# Antibody replacements against a Pseudomonas TetR family regulator

Target, a TetR family transcriptional regulator from Pseudomonas: MAFDRTQQLEQALLAVIAAATKMGVSSDALCAEAVGGLMADRNWQWSLSEHKHGAADEIEEALTKYLLAGVAKSPPTYRESPLL

Starting antibody Fv, each chain numbered sequentially: VH: DVQLQESGPSLVKPSQTLSLTCSVTGDSVSRNYWSWIRKFPGNRLEYMGFVDYDGDAGYNPSLKSRISITRDTSKNQYYLDLNSVTTEDTATYYCANASLSYWGQGTLVTVSA VL: DIVLTQSPATLSVTPGNSVSLSCRASQSISFSLHWYQQKSHESPRLLIKYASIRSSGIPSRFSGSGSGTDFTLSINSVETEDFGMYFCQQHGDSLFTFGGGTKLEIK

Co-folded model of the target and the binder:
């Protein structure tokens, strides 16, 4: 399904962000450099100018999810299992 | 494109629970993070919290004792419940995606006796 | 919490003139600052991401600059459709915070 590939690409992007931070690269600096490279229409032979805004949006969405995943979370008050 | 629409009562009495629904089209509620934000009279914006891929929620510490964000994947909706409201909870409430790039139209909720 | 302080609170401008709006963070947030526009009775609209990168469909008269703690939104040759509220928002900490806003109004 198209869902599965989209989810797989997002998970791959999140994993790259997480790995970069483990290597000492700030996630916001990493993503800002990536978005800046896309917008500069630049030195990357594989980049496609018609997709730069969409790709930048995906990077921002992934960075946001990465940051929010670090927030302390609570399950719903009555979350035991789906209400069947 | 993703579209979000808030719904719920426009008037809630003090001490009651404010309950809102966000209906999502163009994306699956189960496959993303989803947020609630509110805007007070006087234009102050407050991020309230989010629900994640698993249905777990993270909350603004100022609201943590009173807030619940939940979802129903079969209806493609997610919800805000804010308990024990006061007139200070009068605001326009927005649902949004994780990066706050898609916002609903907003719904004004007035808390008054 | 990271506090974002916007100034001025109100900025009056004649259409055709240029303006700059300030946002200051209480601690360094690198480039992790977004700018939003909100007109009366509308939802916030993302203008600028990562301090300086225009979102899709945003006119080139909008530009952003700064990093760390001091950020600026510039509007070159203000048009009548530009009047409204402008908010900065940070995502360099665990949960987002917003500035108090700058109202851009006709002089």
């Amino acid at each position: 399904m198209a869902f599965d590939r989209t989810q797989q690409l997002e998970q791959a992007l999140l994993a790259v962000i997480a790995a970069a931070t483990k290597m000492g690269v700030s996630s916001d600096a990493l993503c800002a450099e990536a978005v800046g490279g896309l917008m500069a229409d630049r030195n990357w032979q594989w980049s496609l100018s018609e997709h730069k805004h969409g790709a930048a949006d995906e990077i921002e969405e992934a960075l946001t999810k990465y940051l929010l995943a670090g927030v302390a979370k609570s399950p719903p008050t009555y979350r035991e299992s789906p209400l069947l | 494109d993703v579209q979000l629409q808030e719904s719920g009562p426009s008037l809630v009495k003090p001490s009651q629970t404010l309950s809102l629904t966000c209906s999502v089209t163009g994306d699956s509620v189960s496959r993303n993070y989803w947020s609630w934000i509110r805007k007070f009279p006087g234009n102050r914006l407050e991020y309230m919290g989010f629900v994640d891929y698993d249905g777990d929620a993270g909350y603004n510490p100022s609201l943590k004792s009173r807030i619940s964000i939940t979802r129903d994947t079969s209806k493609n909706q997610y919800y805000l419940d804010l308990n024990s409201v006061t007139t200070e909870d009068t605001a326009t409430y927005y649902c949004a995606n994780a990066s706050l790039s898609y916002w609903g139209q907003g719904t004004l909720v007035t808390v008054s006796a | 919490d990271i506090v974002l302080t916007q100034s001025p609170a109100t900025l009056s401008v004649t259409p055709g003139n240029s303006v700059s709006l300030s946002c200051r963070a209480s601690q360094s947030i690198s480039f992790s600052l977004h700018w939003y526009q909100q007109k009366s009775h509308e939802s916030p609209r993302l203008l600028i991401k990562y301090a300086s990168i225009r979102s899709s469909g945003i006119p080139s008269r909008f530009s952003g600059s700064g990093s760390g703690t001091d950020f600026t939104l510039s509007i070159n040759s203000v048009e009548t459709e530009d009047f409204g509220m402008y908010f900065c928002q940070q995502h360099g900490d665990s949960l987002f915070t917003f500035g108090g806003g700058t109202k851009l109004e006709i002089k």

All structures and binding outcomes here are computer predictions, not measurements.

## Round 1: H:Arg31Leu, H:Asn32Thr, H:Ser99Leu, L:Phe31Tyr

H: and L: mark the antibody's heavy and light chains; unprefixed residues are the target's. In CDR-H1, H:Arg31 touches Phe3 and Gln7, and H:Asn32 hydrogen-bonds to Lys65. H:Ser99 (CDR-H3) bonds to Glu61, while L:Phe31 (CDR-L1) has no steady partner. What do these replacements do?

The variant ranks worse, with no reliable pose. Leucine may suit the acidic surface around Glu61 poorly.

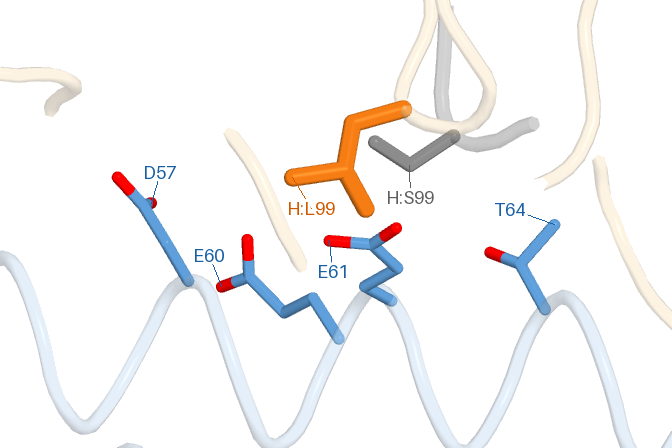
H:Ser99Leu near Asp57, Glu60, Glu61 and Thr64, with the old side chain gray, the new orange and the target blue. In every panel, a dashed line is a polar contact in that particular model; the text goes by what most predictions agree on, which may be fewer bonds.

## Round 2: H:Phe50Asp, L:Tyr50Met

H:Phe50 (CDR-H2) rests on Leu68, Val71 and Lys73. L:Tyr50 (CDR-L2) covers Cys31, Ala32, Val35 and Leu63 and hydrogen-bonds to Glu60. Can both rings go?

Predicted affinity falls, and placement becomes uncertain. These largely hydrophobic patches probably favor broad rings.

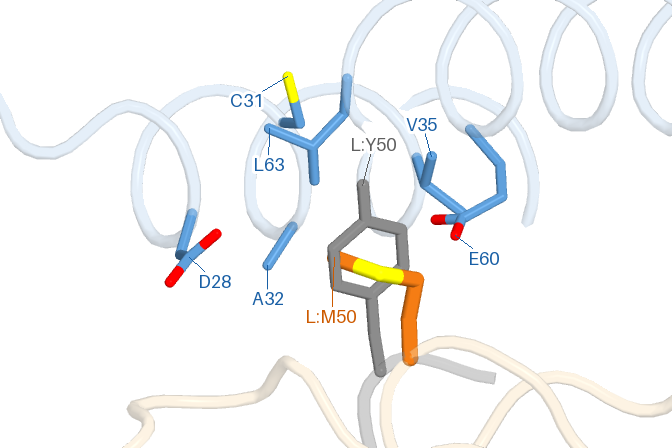
L:Tyr50Met among Cys31, Ala32, Val35, Glu60 and Leu63.

## Round 3: H:Asp56Glu, H:Ala98Tyr

H:Asp56 (CDR-H2) lies against Lys73, and H:Ala98 (CDR-H3) against Thr64 and Lys65. How do larger side chains fare?

Binding is predicted to weaken, and no dependable pose emerges. Tyrosine may crowd the helix alanine touches.

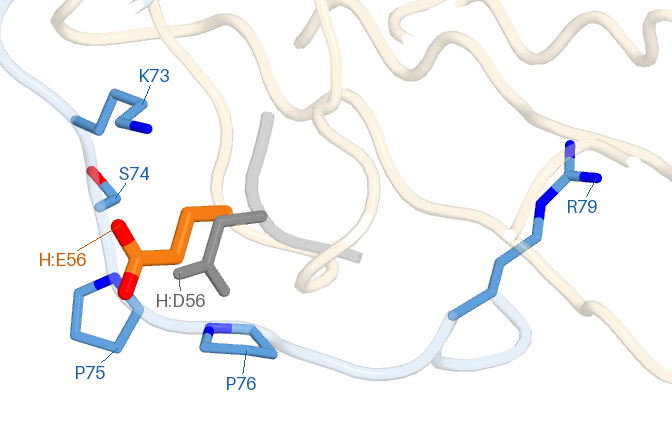
H:Asp56Glu beside Lys73, Ser74 and Pro75.

## Round 4: H:Tyr53Asp, H:Asp56Asn

In CDR-H2, H:Tyr53 hydrogen-bonds to Glu10 and Lys65, and H:Asp56 touches Lys73. Does moving the negative charge matter?

The ranking is about the same, so the starting antibody remains the working design. H:Asp53 only grazes Lys65, while H:Asn56 adds Ala72. H:Arg31 gains a backbone bond to Lys65 and H:Ala57 loses one to Ser74, so gains and losses may cancel.

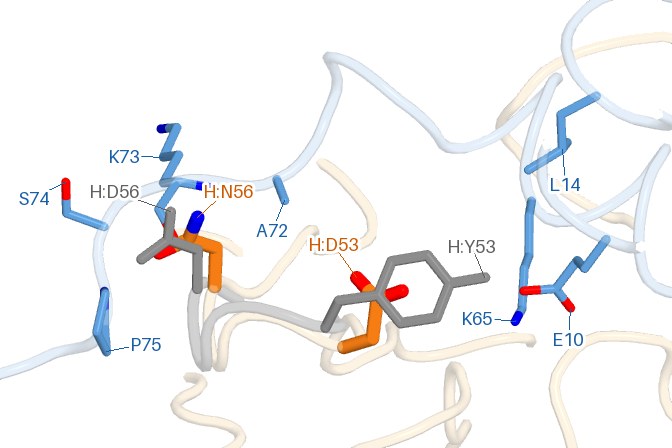
H:Tyr53Asp and H:Asp56Asn with Glu10, Lys65, Ala72 and Lys73.

## Round 5: H:Gly55Ile, H:Gly58Glu, L:Ser32Arg, L:Ser94Phe

The CDR-H2 glycines skim Pro76 and the Val71–Lys73 stretch. L:Ser32 (CDR-L1) hydrogen-bonds to Asp28, and L:Ser94 (CDR-L3) brushes Leu67, Leu68 and Val71. What does added bulk bring?

The design ranks far worse and cannot be placed confidently. Crowding or lost glycine flexibility could be responsible.

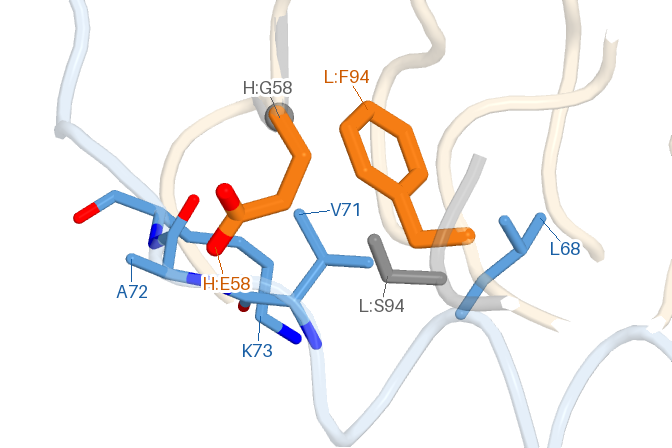
H:Gly58Glu and L:Ser94Phe, overlaid on the earlier pose, near Leu68, Val71 and Lys73.

## Round 6: H:Asn32Ser, H:Phe50Met

H:Asn32 bonds to Lys65, and H:Phe50 covers Leu68, Val71 and Lys73. Can serine and methionine stand in?

A much weaker binder is expected, with its pose unresolved. Serine may fall short of Lys65, and methionine lacks the ring's flat face.

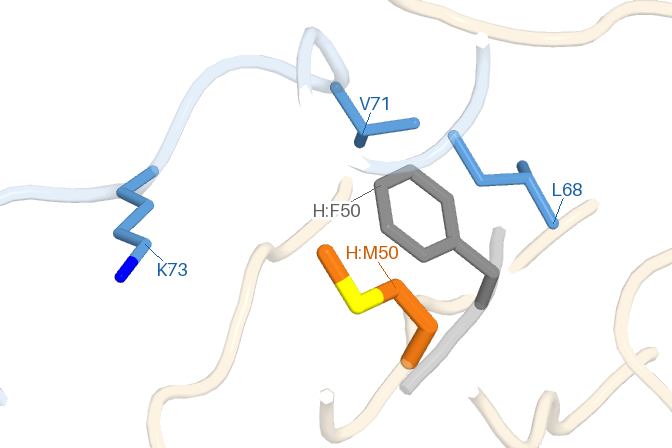
H:Phe50Met with Leu68, Val71 and Lys73.

## Round 7: H:Tyr53Asp, L:Tyr50Phe

H:Tyr53 bonds to Glu10 and Lys65, and L:Tyr50 to Glu60 beside its hydrophobic patch. What follows when both tyrosines change?

Predicted affinity rises, and this becomes the working design. L:Phe50 keeps the packing without the hydrogen bond, H:Asp53 grazes Lys65, and H:Arg31 gains a backbone bond there. Since H:Tyr53Asp also appears in the neutral round 4, a less polar ring may be the advantage, though neither replacement is tested alone.

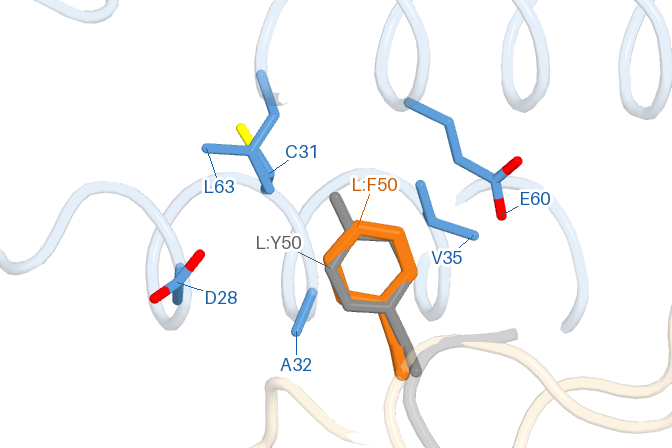
L:Tyr50Phe among Cys31, Ala32, Val35, Glu60 and Leu63.

## Round 8: H:Asp52Trp, H:Tyr59Arg, L:Phe31Ser, L:Ser32Arg

In CDR-H2, H:Asp52 forms a salt bridge with Lys73, while H:Tyr59 has no steady contact. L:Phe31 now touches Ala32, and L:Ser32 bonds to Asp28. How does this combination rank?

It ranks far worse, without a trustworthy pose. Tryptophan cannot keep the salt bridge, and L:Arg32 may be too large.

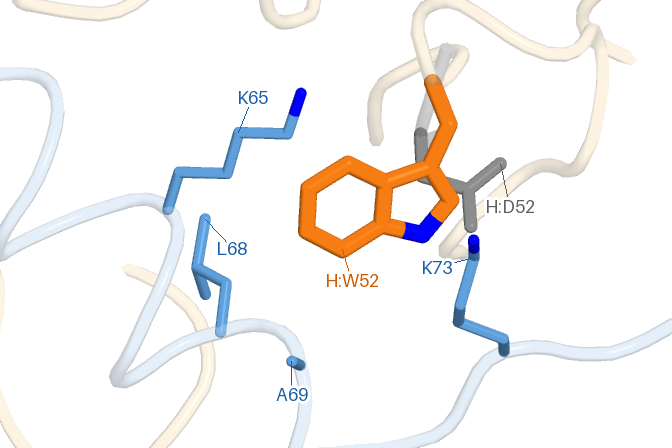
H:Asp52Trp near Lys65, Leu68 and Lys73.

## Round 9: H:Asp54Glu, H:Ser99Arg, L:Ser32Gly

H:Asp54 (CDR-H2) has no steady partner, H:Ser99 bonds to Glu61, and L:Ser32 to Asp28. What does trading these residues do?

The variant is predicted to bind more tightly, and all three replacements carry forward. H:Arg99 forms salt bridges with Asp57, Glu60 and Glu61, plausibly the main gain, although framework L:Lys49 loses Asp57. H:Glu54 stays unengaged and L:Gly32 barely reaches Asp28. H:Asp53 now pairs with Lys65, despite sitting near the like-charged Glu10.

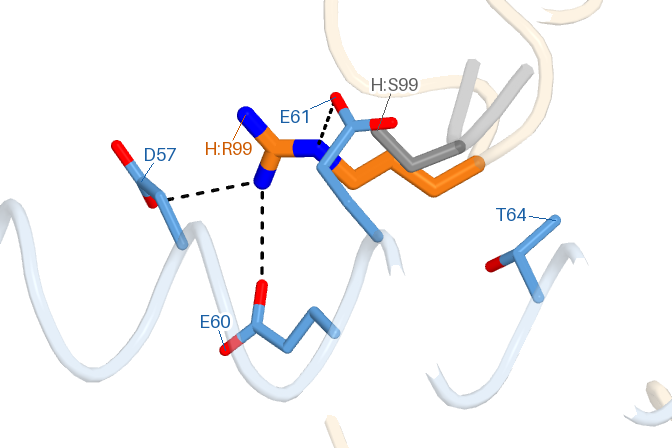
H:Ser99Arg with Asp57, Glu60, Glu61 and Thr64.

## Round 10: L:Ser94Gly, L:Leu95Asn

In CDR-L3, L:Ser94 now lacks a steady contact, and L:Leu95 leans on Val71. How much do they matter?

Predicted affinity hardly moves, and neither replacement is kept. L:Gly94 brushes Leu67, Leu68 and Val71, while L:Asn95 loses Val71, suggesting that contact is a minor one.

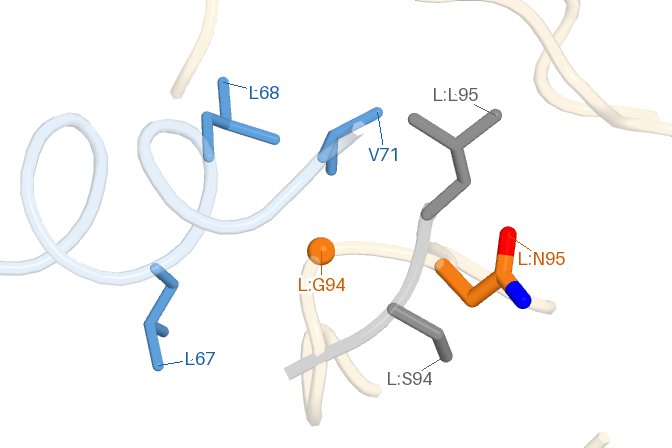
L:Ser94Gly and L:Leu95Asn near Leu67, Leu68 and Val71.

## Round 11: H:Phe50Glu, H:Ala57Arg, H:Arg99Lys, L:Gly32Asn

H:Phe50 covers Leu68 and Val71, H:Ala57 (CDR-H2) bonds backbone to backbone with Ser74, H:Arg99 engages three acids, and L:Gly32 skims Asp28. What is the combined effect?

Predicted affinity drops sharply, leaving no convincing pose. Glutamate probably suits the hydrophobic patch poorly, and lysine may span fewer acids than arginine.

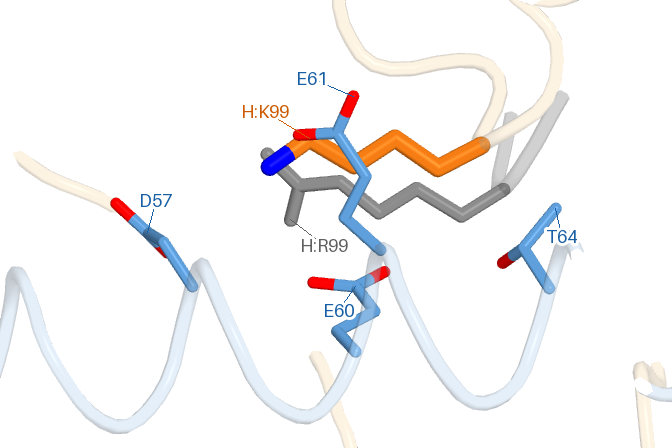
H:Arg99Lys with Asp57, Glu60, Glu61 and Thr64.

## Round 12: H:Asn32Gly, H:Ala57Thr, L:Ser30Asp, L:Gly32Ser

H:Ala57 bonds to Ser74. The others touch lightly: H:Asn32 at Glu61 and Lys65, L:Ser30 (CDR-L1) around Ser26, and L:Gly32 at Asp28. Where do these changes lead?

The variant ranks far worse, even though L:Asp30 bonds to Ser26 and L:Ser32 to Asp28. H:Gly32 loses contact, H:Thr57 bonds to the Lys73 backbone instead, and H:Asp52 loses its salt bridge. A shifted grip on this target loop may outweigh the new bonds.

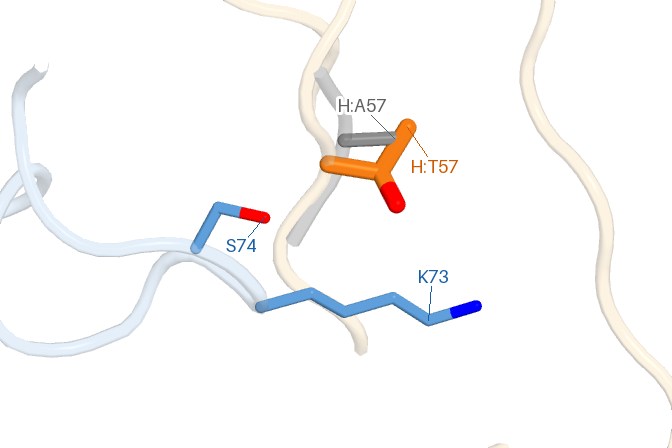
H:Ala57Thr beside Lys73 and Ser74.

## Round 13: H:Tyr33Asp, H:Ser101Arg, L:Gly92Ser, L:Ser94Gly

H:Tyr33 (CDR-H1) lies on Lys65 and Leu68, and L:Gly92 (CDR-L3) grazes Leu67. H:Ser101 (CDR-H3) and L:Ser94 have no steady partners. How does this set fare?

It is expected to be a stronger binder and becomes the working design. H:Asp33 forms a salt bridge with Lys65 while keeping Leu68. L:Ser92 bonds to Asp28 as L:His91 switches from Asp28 to Thr64. H:Arg101 stays unengaged and L:Gly94 touches only lightly, so the new polar pairs are the likelier explanation.

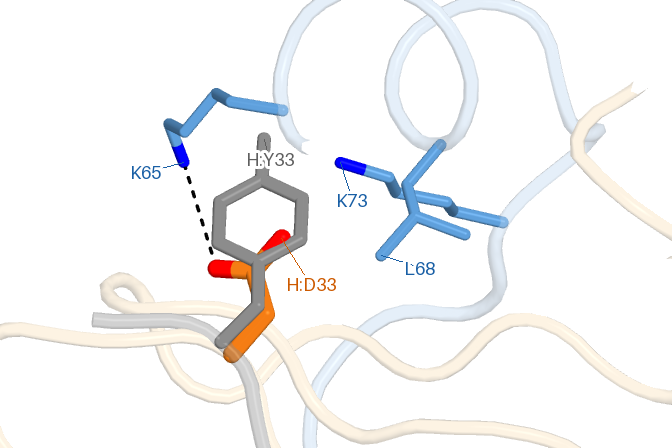
H:Tyr33Asp with Lys65, Leu68 and Lys73.

## Round 14: H:Asn32Lys, H:Phe50Ile, H:Asp56Gln, L:His91Ser

H:Asn32 grazes Glu61, H:Phe50 covers Leu68, Val71 and Lys73, and H:Asp56 touches Lys73 and Ser74. L:His91 (CDR-L3) contacts Leu63, Thr64 and Leu67. What do the replacements achieve?

The design is predicted to bind more weakly. H:Lys32 and H:Gln56 preserve the old contacts, but H:Ile50 retains only Leu68 and L:Ser91 barely reaches Leu67. Lost packing is the probable cost.

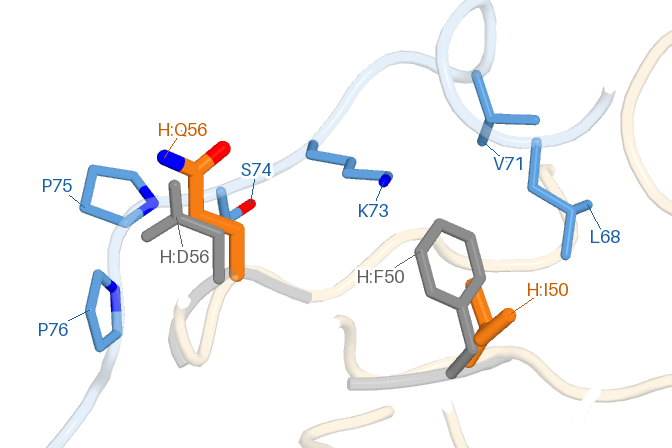
H:Phe50Ile and H:Asp56Gln near Leu68, Val71, Lys73 and Ser74.

## Round 15: H:Phe50Asp, L:Phe31Gln

H:Phe50 sits on Leu68, Val71 and Lys73, and L:Phe31 on Ala29 and Ala32. Do polar side chains suit these spots?

The pair ranks worse. L:Gln31 keeps both alanines, while H:Asp50 gains a salt bridge with Lys73 but loses Val71. The charge pair apparently does not repay the lost hydrophobic surface.

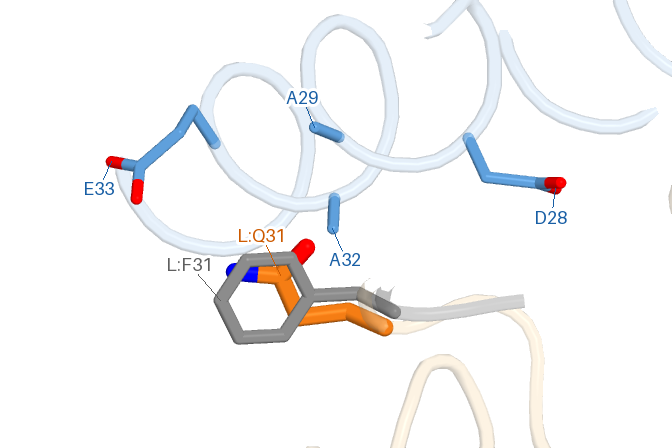
L:Phe31Gln near Asp28, Ala29, Ala32 and Glu33.

## Round 16: H:Asp56Glu, L:Gly32Met

H:Asp56 touches Lys73 and Ser74, and L:Gly32 skims Asp28. What comes of longer side chains?

Predicted affinity falls steeply. H:Glu56 loses Ser74. L:Met32 reaches Asp28 and Leu63, but L:Ser30, L:Phe31 and L:Phe50 each lose a contact, suggesting that methionine displaces its neighbors.

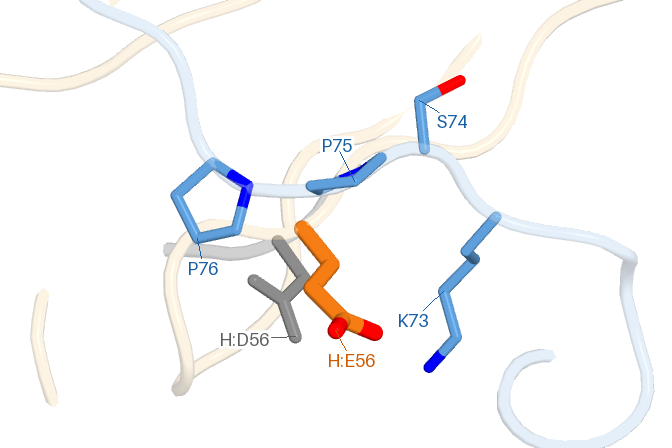
H:Asp56Glu beside Lys73, Ser74 and Pro75.

## The resulting design

The best design comes from round 13 and includes the replacements from rounds 7 and 9. It ranks far better than the start, with moderate confidence in its predicted interface.

Final sequence: VH: DVQLQESGPSLVKPSQTLSLTCSVTGDSVSRNDWSWIRKFPGNRLEYMGFVDDEGDAGYNPSLKSRISITRDTSKNQYYLDLNSVTTEDTATYYCANARLRYWGQGTLVTVSA VL: DIVLTQSPATLSVTPGNSVSLSCRASQSISFGLHWYQQKSHESPRLLIKFASIRSSGIPSRFSGSGSGTDFTLSINSVETEDFGMYFCQQHSDGLFTFGGGTKLEIK

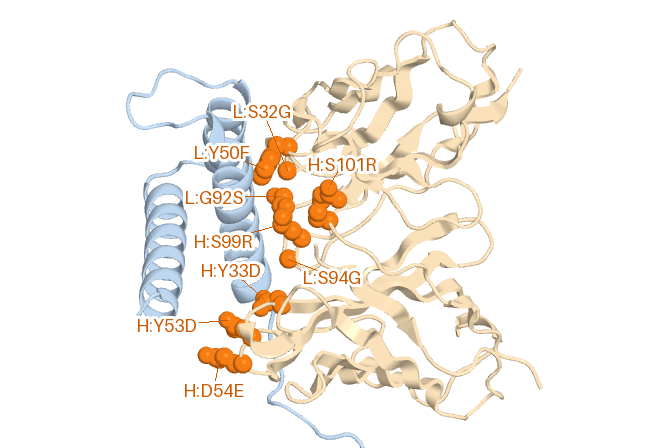
The final complex, with the target pale blue, the antibody pale orange and changed side chains as orange spheres.

## What this target wants

The predictions favor matched charges: arginine at H:99 for Asp57, Glu60 and Glu61, aspartates at H:33 and H:53 for Lys65, and aspartate at H:52 for Lys73. They favor phenylalanine on two hydrophobic patches, with H:50 over Leu68 and Val71, and L:50 over Cys31, Ala32, Val35 and Leu63. L:His91 at Thr64, L:Ser92 at Asp28 and the H:Ala57 backbone at Ser74 supply hydrogen bonds.

They disfavor losing the H:50 ring, placing bulky residues at L:32, lengthening H:56 and disturbing the loop contacts around Lys73. Because every round combines replacements, each of these preferences is an inference.